The target is a Rieske domain-containing protein from Bacillota. Its binding site is made of loops, which present hydrophobic side chains, charged groups and exposed backbone to an 83-residue helical minibinder.

Target sequence: MSFQKVAKKQDFEKNDKKLVVVNDQEILVMKVENDYYAIANKCPHMGGSLFKGNLENGVITCARHGAKFDAKTGKALGKPKILFLEFKVEDDQSYPIKLEENDILVDIEN

Starting binder sequence: SPEAREMVRQMAQAAEILAKDKRELLAEGDPKYVRQLLELLERALRVSREFRAKHPEYARRVTAIIRAFEAMRATVREFLANN

The two are predicted to dock like this:
């Protein structure tokens, strides 16, 4: 396990999402209620940025094609469509989070 | 019929969406996502060709849309052959 500091709790006072880069990987850190979660920022379908999407009720929605993921686990929710084209979306990668006082750490080695 | 006209509208809209995806994904350059676009283009072509066979009254419009999908597929295939 290799936890790295990526954010502080203060970063989420006005925002519920933060995009960070760790070892050339884009990680989306999200605040859901009083807890923090980390998933890969690139949507597993077509590579859209989840940071640019909408986080609501623990669900992050990709702005590119509307794929939805559970913010806590990265699990794909439902079967999105591009009009008449239905497709399956793989689960997004989630990462362990660790809190040290006001520091938020993520382990990207899983 | 209204259903057929709506499908033609959706095909045209899908061509615009996939054209935008092509520009973005080729600029980003990751073959994994470009292959996913190819899969969508192949499905779009299959559906559009089947529709054209069933709805000759729309053949001209749907042929133009099919040509757009085919052009995108050609560009995507060329990228993948070189990457």
């Amino acid at each position: 396990m290799s936890f790295q500091k990526v954010a502080k709790k203060q970063d989420f006072e006005k925002n519920d999402k933060k995009l960070v880069v760790v070892n050339d990987q884009e990680i989306l850190v999200m605040k859901v209620e009083n807890d923090y979660y980390a998933i890969a920022n690139k949507c597993p379908h077509m590579g859209g940025s989840l940071f640019k999407g909408n986080l609501e009720n623990g669900v992050i929605t990709c702005a590119r094609h509307g794929a939805k993921f559970d913010a806590k686990t990265g699990k794909a929710l439902g079967k999105p469509k591009i009009l008449f084209l239905e497709f399956k979306v793989e689960d997004d990668q989630s990462y362990p989070i660790k809190l040290e006082e006001n520091d938020i750490l993520v382990d990207i080695e899983n | 019929s209204p259903e057929a006209r709506e499908m033609v509208r959706q095909m045209a809209q899908a061509a615009e969406i996939l054209a935008k995806d092509k520009r973005e994904l080729l600029a980003e350059g990751d073959p994994k996502y470009v292959r996913q676009l190819l899969e969508l283009l192949e499905r779009a072509l299959r559906v559009s060709r089947e529709f054209r066979a069933k709805h000759p009254e729309y053949a001209r419009r749907v042929t133009a849309i099919i040509r757009a999908f085919e052009a995108m597929r050609a560009t995507v295939r060329e990228f993948l052959a070189n990457n």

All structures and effects described here come from computation, not from experiment. Each candidate is made from, and compared with, the best design so far, called the template.

## Candidate 1

The first replacement is A to G at position 12, in helix 1, where A12 has no steady target contact. Assuming the binder acquires it, the complex is predicted to be about as stable as before. G12 makes no steady contact either, which probably explains the tolerance. The template stays.

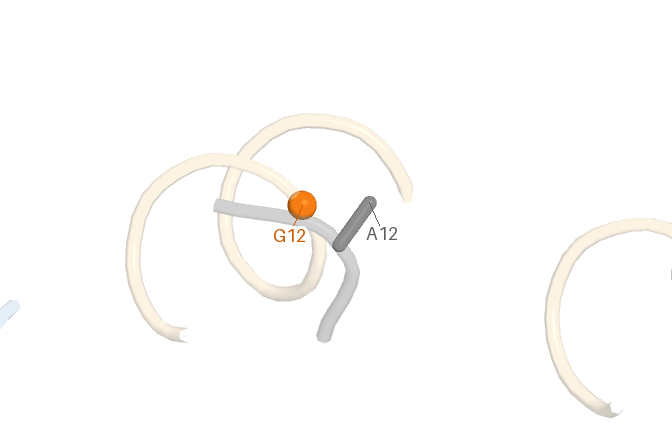
A to G at position 12, with the old side chain gray and the new orange; target residues, blue in close-ups, are too distant to appear. Here and below, any dashes link polar atoms that lie close in one sampled model; the text goes by what most predictions agree on, which may be fewer bonds.

## Candidate 2

In helix 2, R43 hydrogen-bonds to the backbone of target E86. For R to Q at position 43, predicted binding is higher. Q43 keeps that bond and also rests against target L85. Binder L18 gains contact with L85 as A44 loses it, and binder D21 lies closer against target H65. A shorter, neutral side chain seems to suit a backbone partner flanked by hydrophobic residues. This becomes the template.

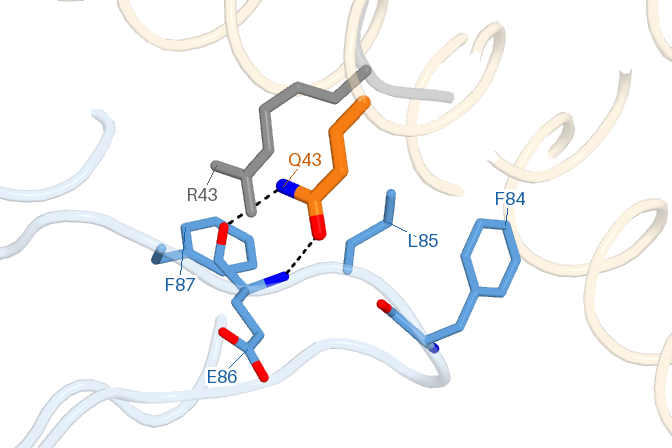
R to Q at position 43, with target F84, L85, E86 and F87.

## Candidate 3

This candidate combines Q to F at position 10, I to M at position 17 and A to Y at position 44. Q10 touches target L83, I17 touches I82, and A44 only grazes F84 and L85. The variant is expected to lose affinity. F10 adds target F84, M17 retains I82, and Y44 meets F84 and L85 while hydrogen-bonding to the I82 backbone. However, binder A14, L18 and Q43 lose hydrophobic contacts, so the added bulk may displace useful neighbors. The template stays.

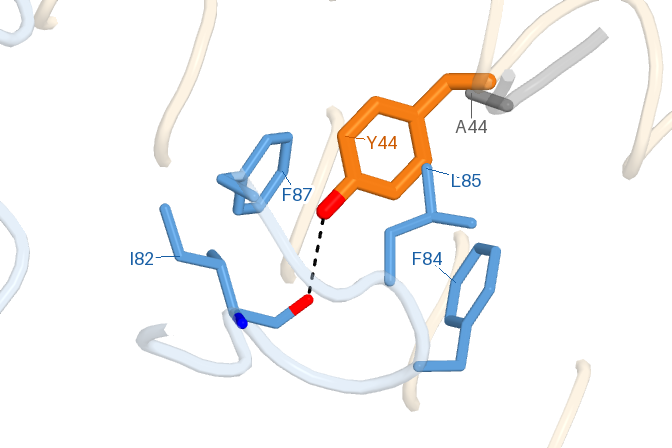
A to Y at position 44, with target I82, F84, L85 and F87.

## Candidate 4

Binder A14 lies against target F84. When A to P at position 14 is assessed, the variant is predicted to bind less strongly than the template, which stays. The model cannot place it on the target with confidence. Proline lacks a backbone hydrogen-bond donor and probably distorts helix 1.

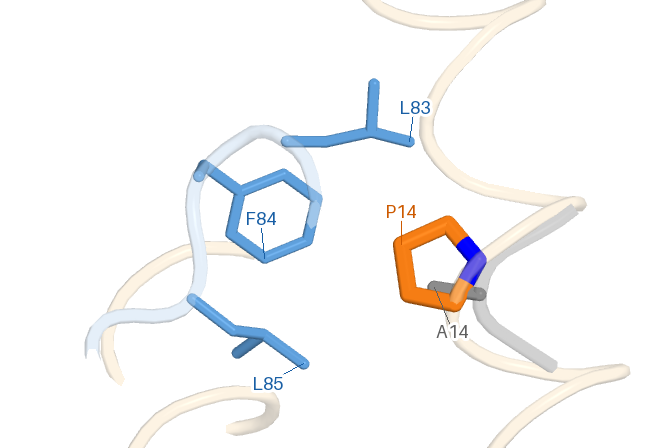
A to P at position 14, with target L83, F84 and L85.

## Candidate 5

In helix 2, Y33 spans target K42, P44, M46 and G47. In the modelled complex, Y to K at position 33 is roughly affinity-neutral. K33 touches only M46. Binder D21 takes over a salt bridge to target R64 from E28, and binder Q36 gains target H45, perhaps offsetting the lost ring. The template stays.

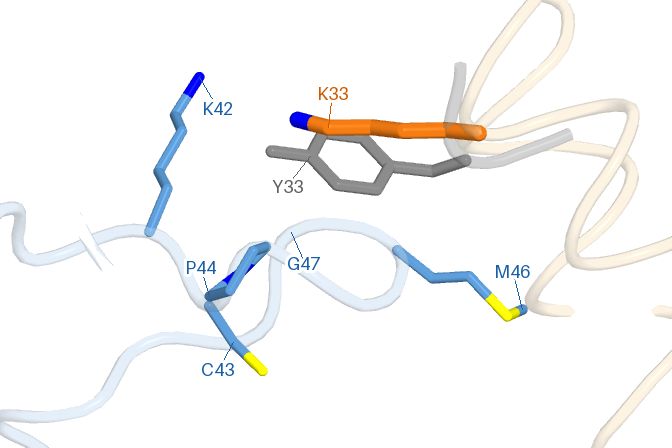
Y to K at position 33, with target K42, C43, P44, M46 and G47.

## Candidate 6

In helix 1, M11 contacts target F84. Replacing M with W at position 11 compromises predicted affinity. W11 still meets F84, but binder Q13 loses target L83. The large, rigid ring may shift the helix without adding a partner. The template stays.

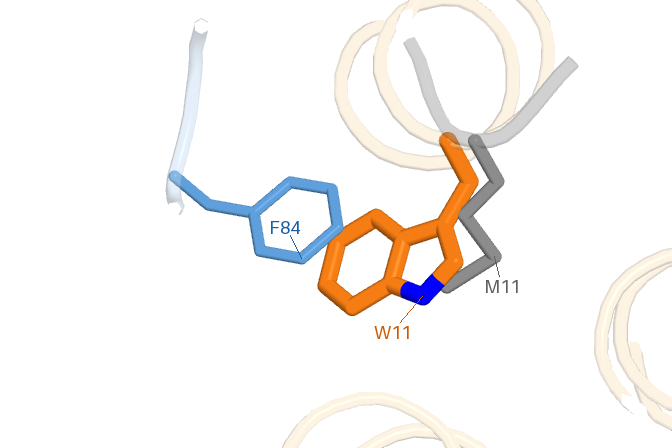
M to W at position 11, with target F84.

## Candidate 7

Binder E28, in helix 1, forms a salt bridge with target R64. Assuming the binder acquires E to W at position 28, the modelled complex will be more stable. W28 lies against target K42. Binder D21 now pairs with R64, though it sits less closely against H65, and binder Q36 gains target H45. Candidate 5 gains the same R64 and H45 contacts without benefit, so the ring itself may matter, perhaps by covering part of the lysine. This becomes the template.

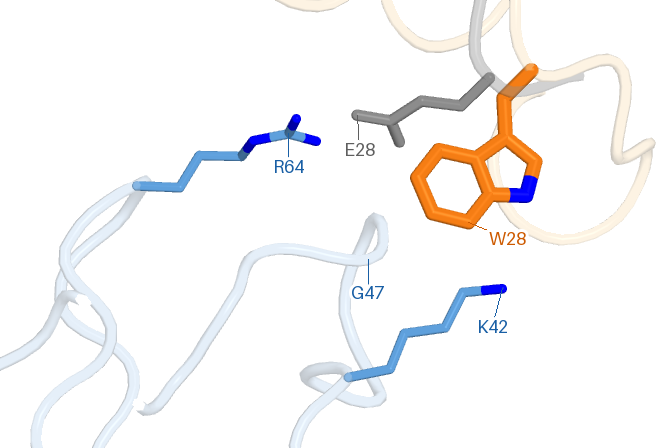
E to W at position 28, with target K42, G47 and R64.

## Candidate 8

Here the replacements are L to K at position 25 and Q to N at position 36. L25 contacts target M46, while Q36 touches H45 and hydrogen-bonds to the P44 and M46 backbone. For this pair, computed binding is about steady. K25 keeps M46 and bonds to its backbone, and N36 bonds to the H45 backbone. Binder Y33 gains H45, but binder K25 and K20 sit near the like charge of target R64, W28 loses K42, and L40 loses M46. Gains and losses may cancel, and the template stays.

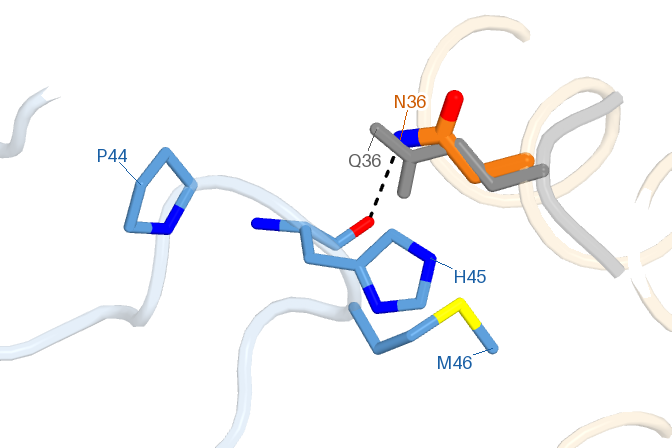
Q to N at position 36, with target P44, H45 and M46.

## Candidate 9

This candidate pairs W to E at position 28 with T to S at position 75. W28 touches target K42, and T75, in helix 3, has no steady contact. The variant is predicted to lose affinity. E28 reclaims target R64 from binder D21, binder K32 loses its salt bridge to target E90, and binder Q36 loses H45. S75 remains off the interface. Since this reverses candidate 7, position 28 is the likely cause. The template stays.

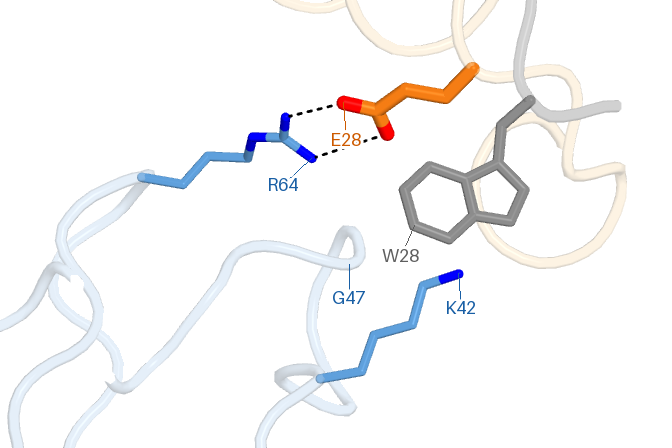
W to E at position 28, with target K42, G47 and R64.

## Candidate 10

Two replacements fall in helix 1: Q to E at position 10 and L to M at position 18. Q10 contacts target L83, and L18 only brushes L85. The variant is computed to bind far less strongly than the template, which stays. E10 retains L83, while M18 and binder A44 both meet L85, so the contacts do not explain the drop. A charge beside hydrophobic residues could be costly, but neither replacement is tested alone.

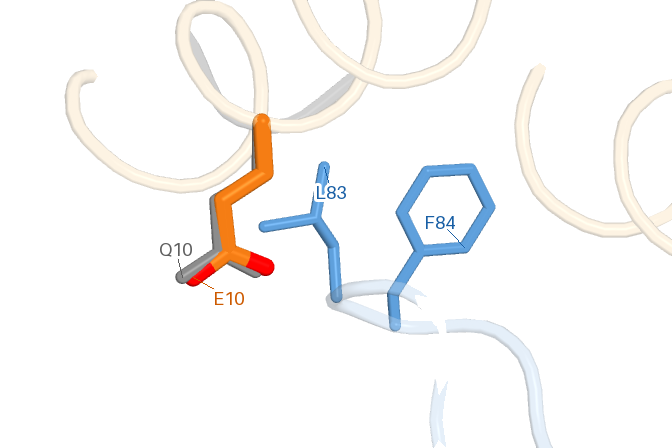
Q to E at position 10, with target L83 and F84.

## Candidate 11

Helix 2 receives K to N at position 32 and L to W at position 40. K32 forms a salt bridge with target E90, and L40 contacts M46 and F87. Together they are a strongly affinity-reducing change in the model, and no reliable placement emerges. Tryptophan may be too large here, although removing the charge pair could contribute. The template stays.

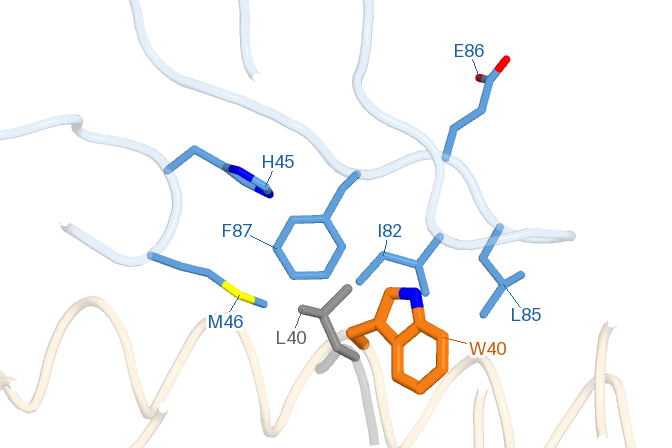
L to W at position 40, with target H45, M46, I82, L85, E86 and F87.

## Candidate 12

Binder D21 touches target M46, pairs with R64 and hydrogen-bonds to H65. Replacing D with A at position 21 severely compromises predicted affinity and leaves the binding geometry uncertain. Alanine can make neither polar interaction, which suggests that the carboxylate anchors helix 1. The template stays.

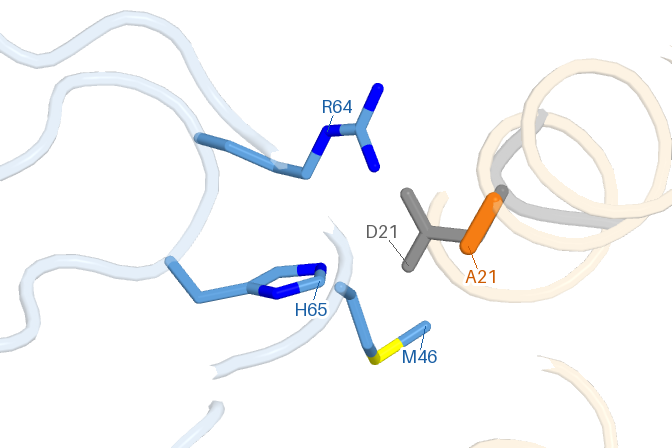
D to A at position 21, laid onto the earlier design's pose, with target M46, R64 and H65.

## Candidate 13

This candidate carries M to Q at position 11, Q to L at position 13 and W to Y at position 28. The old residues contact target F84, L83 and K42, respectively. With all three replacements, the complex is predicted to be more stable. Q11 and L13 keep the same partners, Y28 only skims K42, and binder Y33 loses K42. The contacts offer no clear explanation. Leucine may suit hydrophobic L83, but its effect is not isolated. This becomes the template.

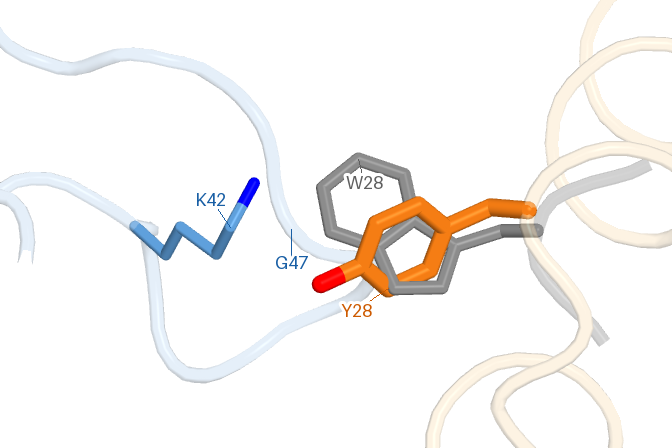
W to Y at position 28, with target K42 and G47.

## Candidate 14

Binder Y28 has only marginal contact with target K42. For Y to E at position 28, predicted binding is lower. E28 forms a salt bridge with target R64 and binder Y33 regains K42, but binder Q10 loses F84 and Q36 loses H45. Glutamate again accompanies loss of the H45 contact, so its pull toward R64 may seat the binder less well. The template stays.

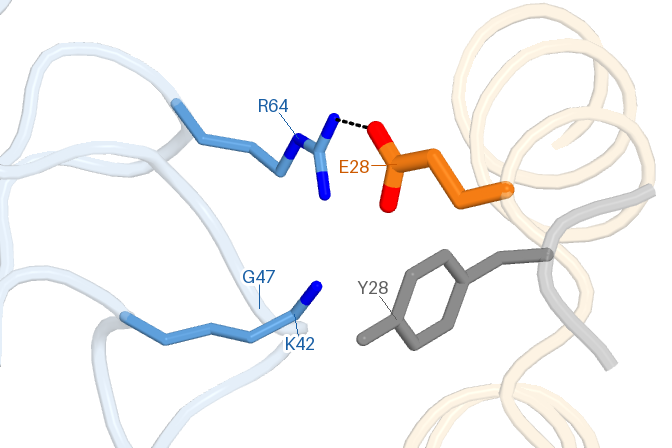
Y to E at position 28, with target K42, G47 and R64.

## Candidate 15

Next come Q to N at position 36 and R to Q at position 61. Q36 touches target H45 and bonds to the P44 and M46 backbone; R61, in helix 3, has no steady contact. The variant is expected to gain affinity. N36 touches H45 and bonds to its backbone, while Q61 stays off the interface. Binder K32 now bonds to the target P44 backbone, Y33 gains H45, and D21 settles against H65. The shorter amide may let the loop approach, a benefit possibly masked by K25 in candidate 8, though Q61 could also contribute. This becomes the template.

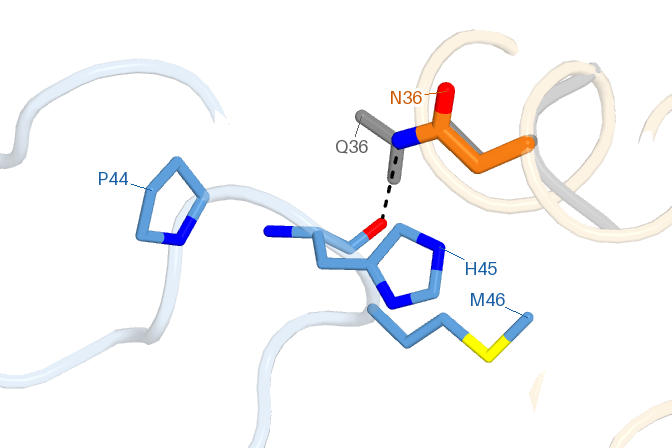
Q to N at position 36, with target P44, H45 and M46.

## Candidate 16

This candidate combines L to F at position 13, L to Y at position 18 and N to S at position 36. L13 contacts target L83, L18 contacts L85, and N36 bonds to the H45 backbone. The variant is predicted to bind far less strongly, and its position on the target is unresolved. The rings may crowd the interface, or serine may fall short of the loop. The template stays.

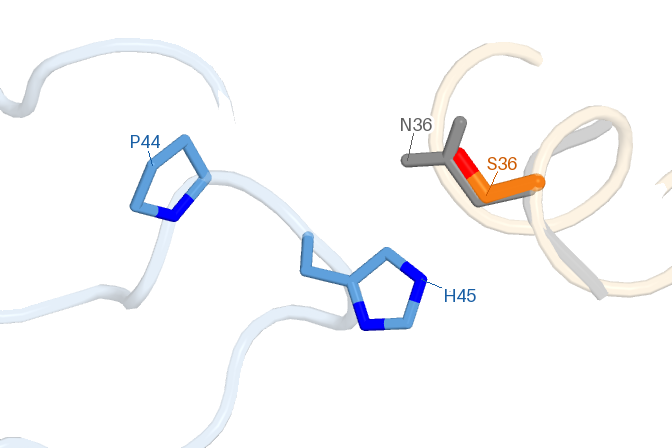
N to S at position 36, laid onto the earlier design's pose, with target P44 and H45.

## What the target favors

The best design is candidate 15, which differs from the start by Q11, L13, Y28, N36, Q43 and Q61. Its interface is modelled with confidence, and its predicted binding is far better than that of the starting binder.

Final binder sequence: SPEAREMVRQQALAAEILAKDKRELLAYGDPKYVRNLLELLEQALRVSREFRAKHPEYARQVTAIIRAFEAMRATVREFLANN

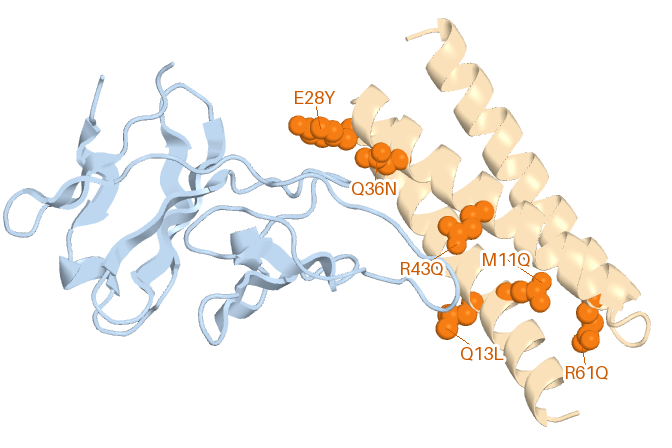
The final complex, with the target pale blue, the binder pale orange and side chains that differ from the start as orange spheres.

The predictions favor small to medium, uncharged side chains along the target's hydrophobic stretch from I82 to F87, supplied by binder M7, Q10, Q11, L13, A14, I17, L18, L40 and V47. Binder L25, Y33, L37 and L40 surround target M46, though position 33 tolerates lysine. The preferred polar contacts are binder D21 to target R64 and H65, Q43 to the E86 backbone and, less certainly, N36 to the H45 backbone. At binder position 28, an aromatic ring fares better than glutamate.

The predictions argue against removing the D21 carboxylate, putting proline at position 14 or placing tryptophan at position 11. Large rings at binder positions 10, 13, 18, 40 and 44, and an acid at position 10, also call for caution, although each appears only in combination with other replacements.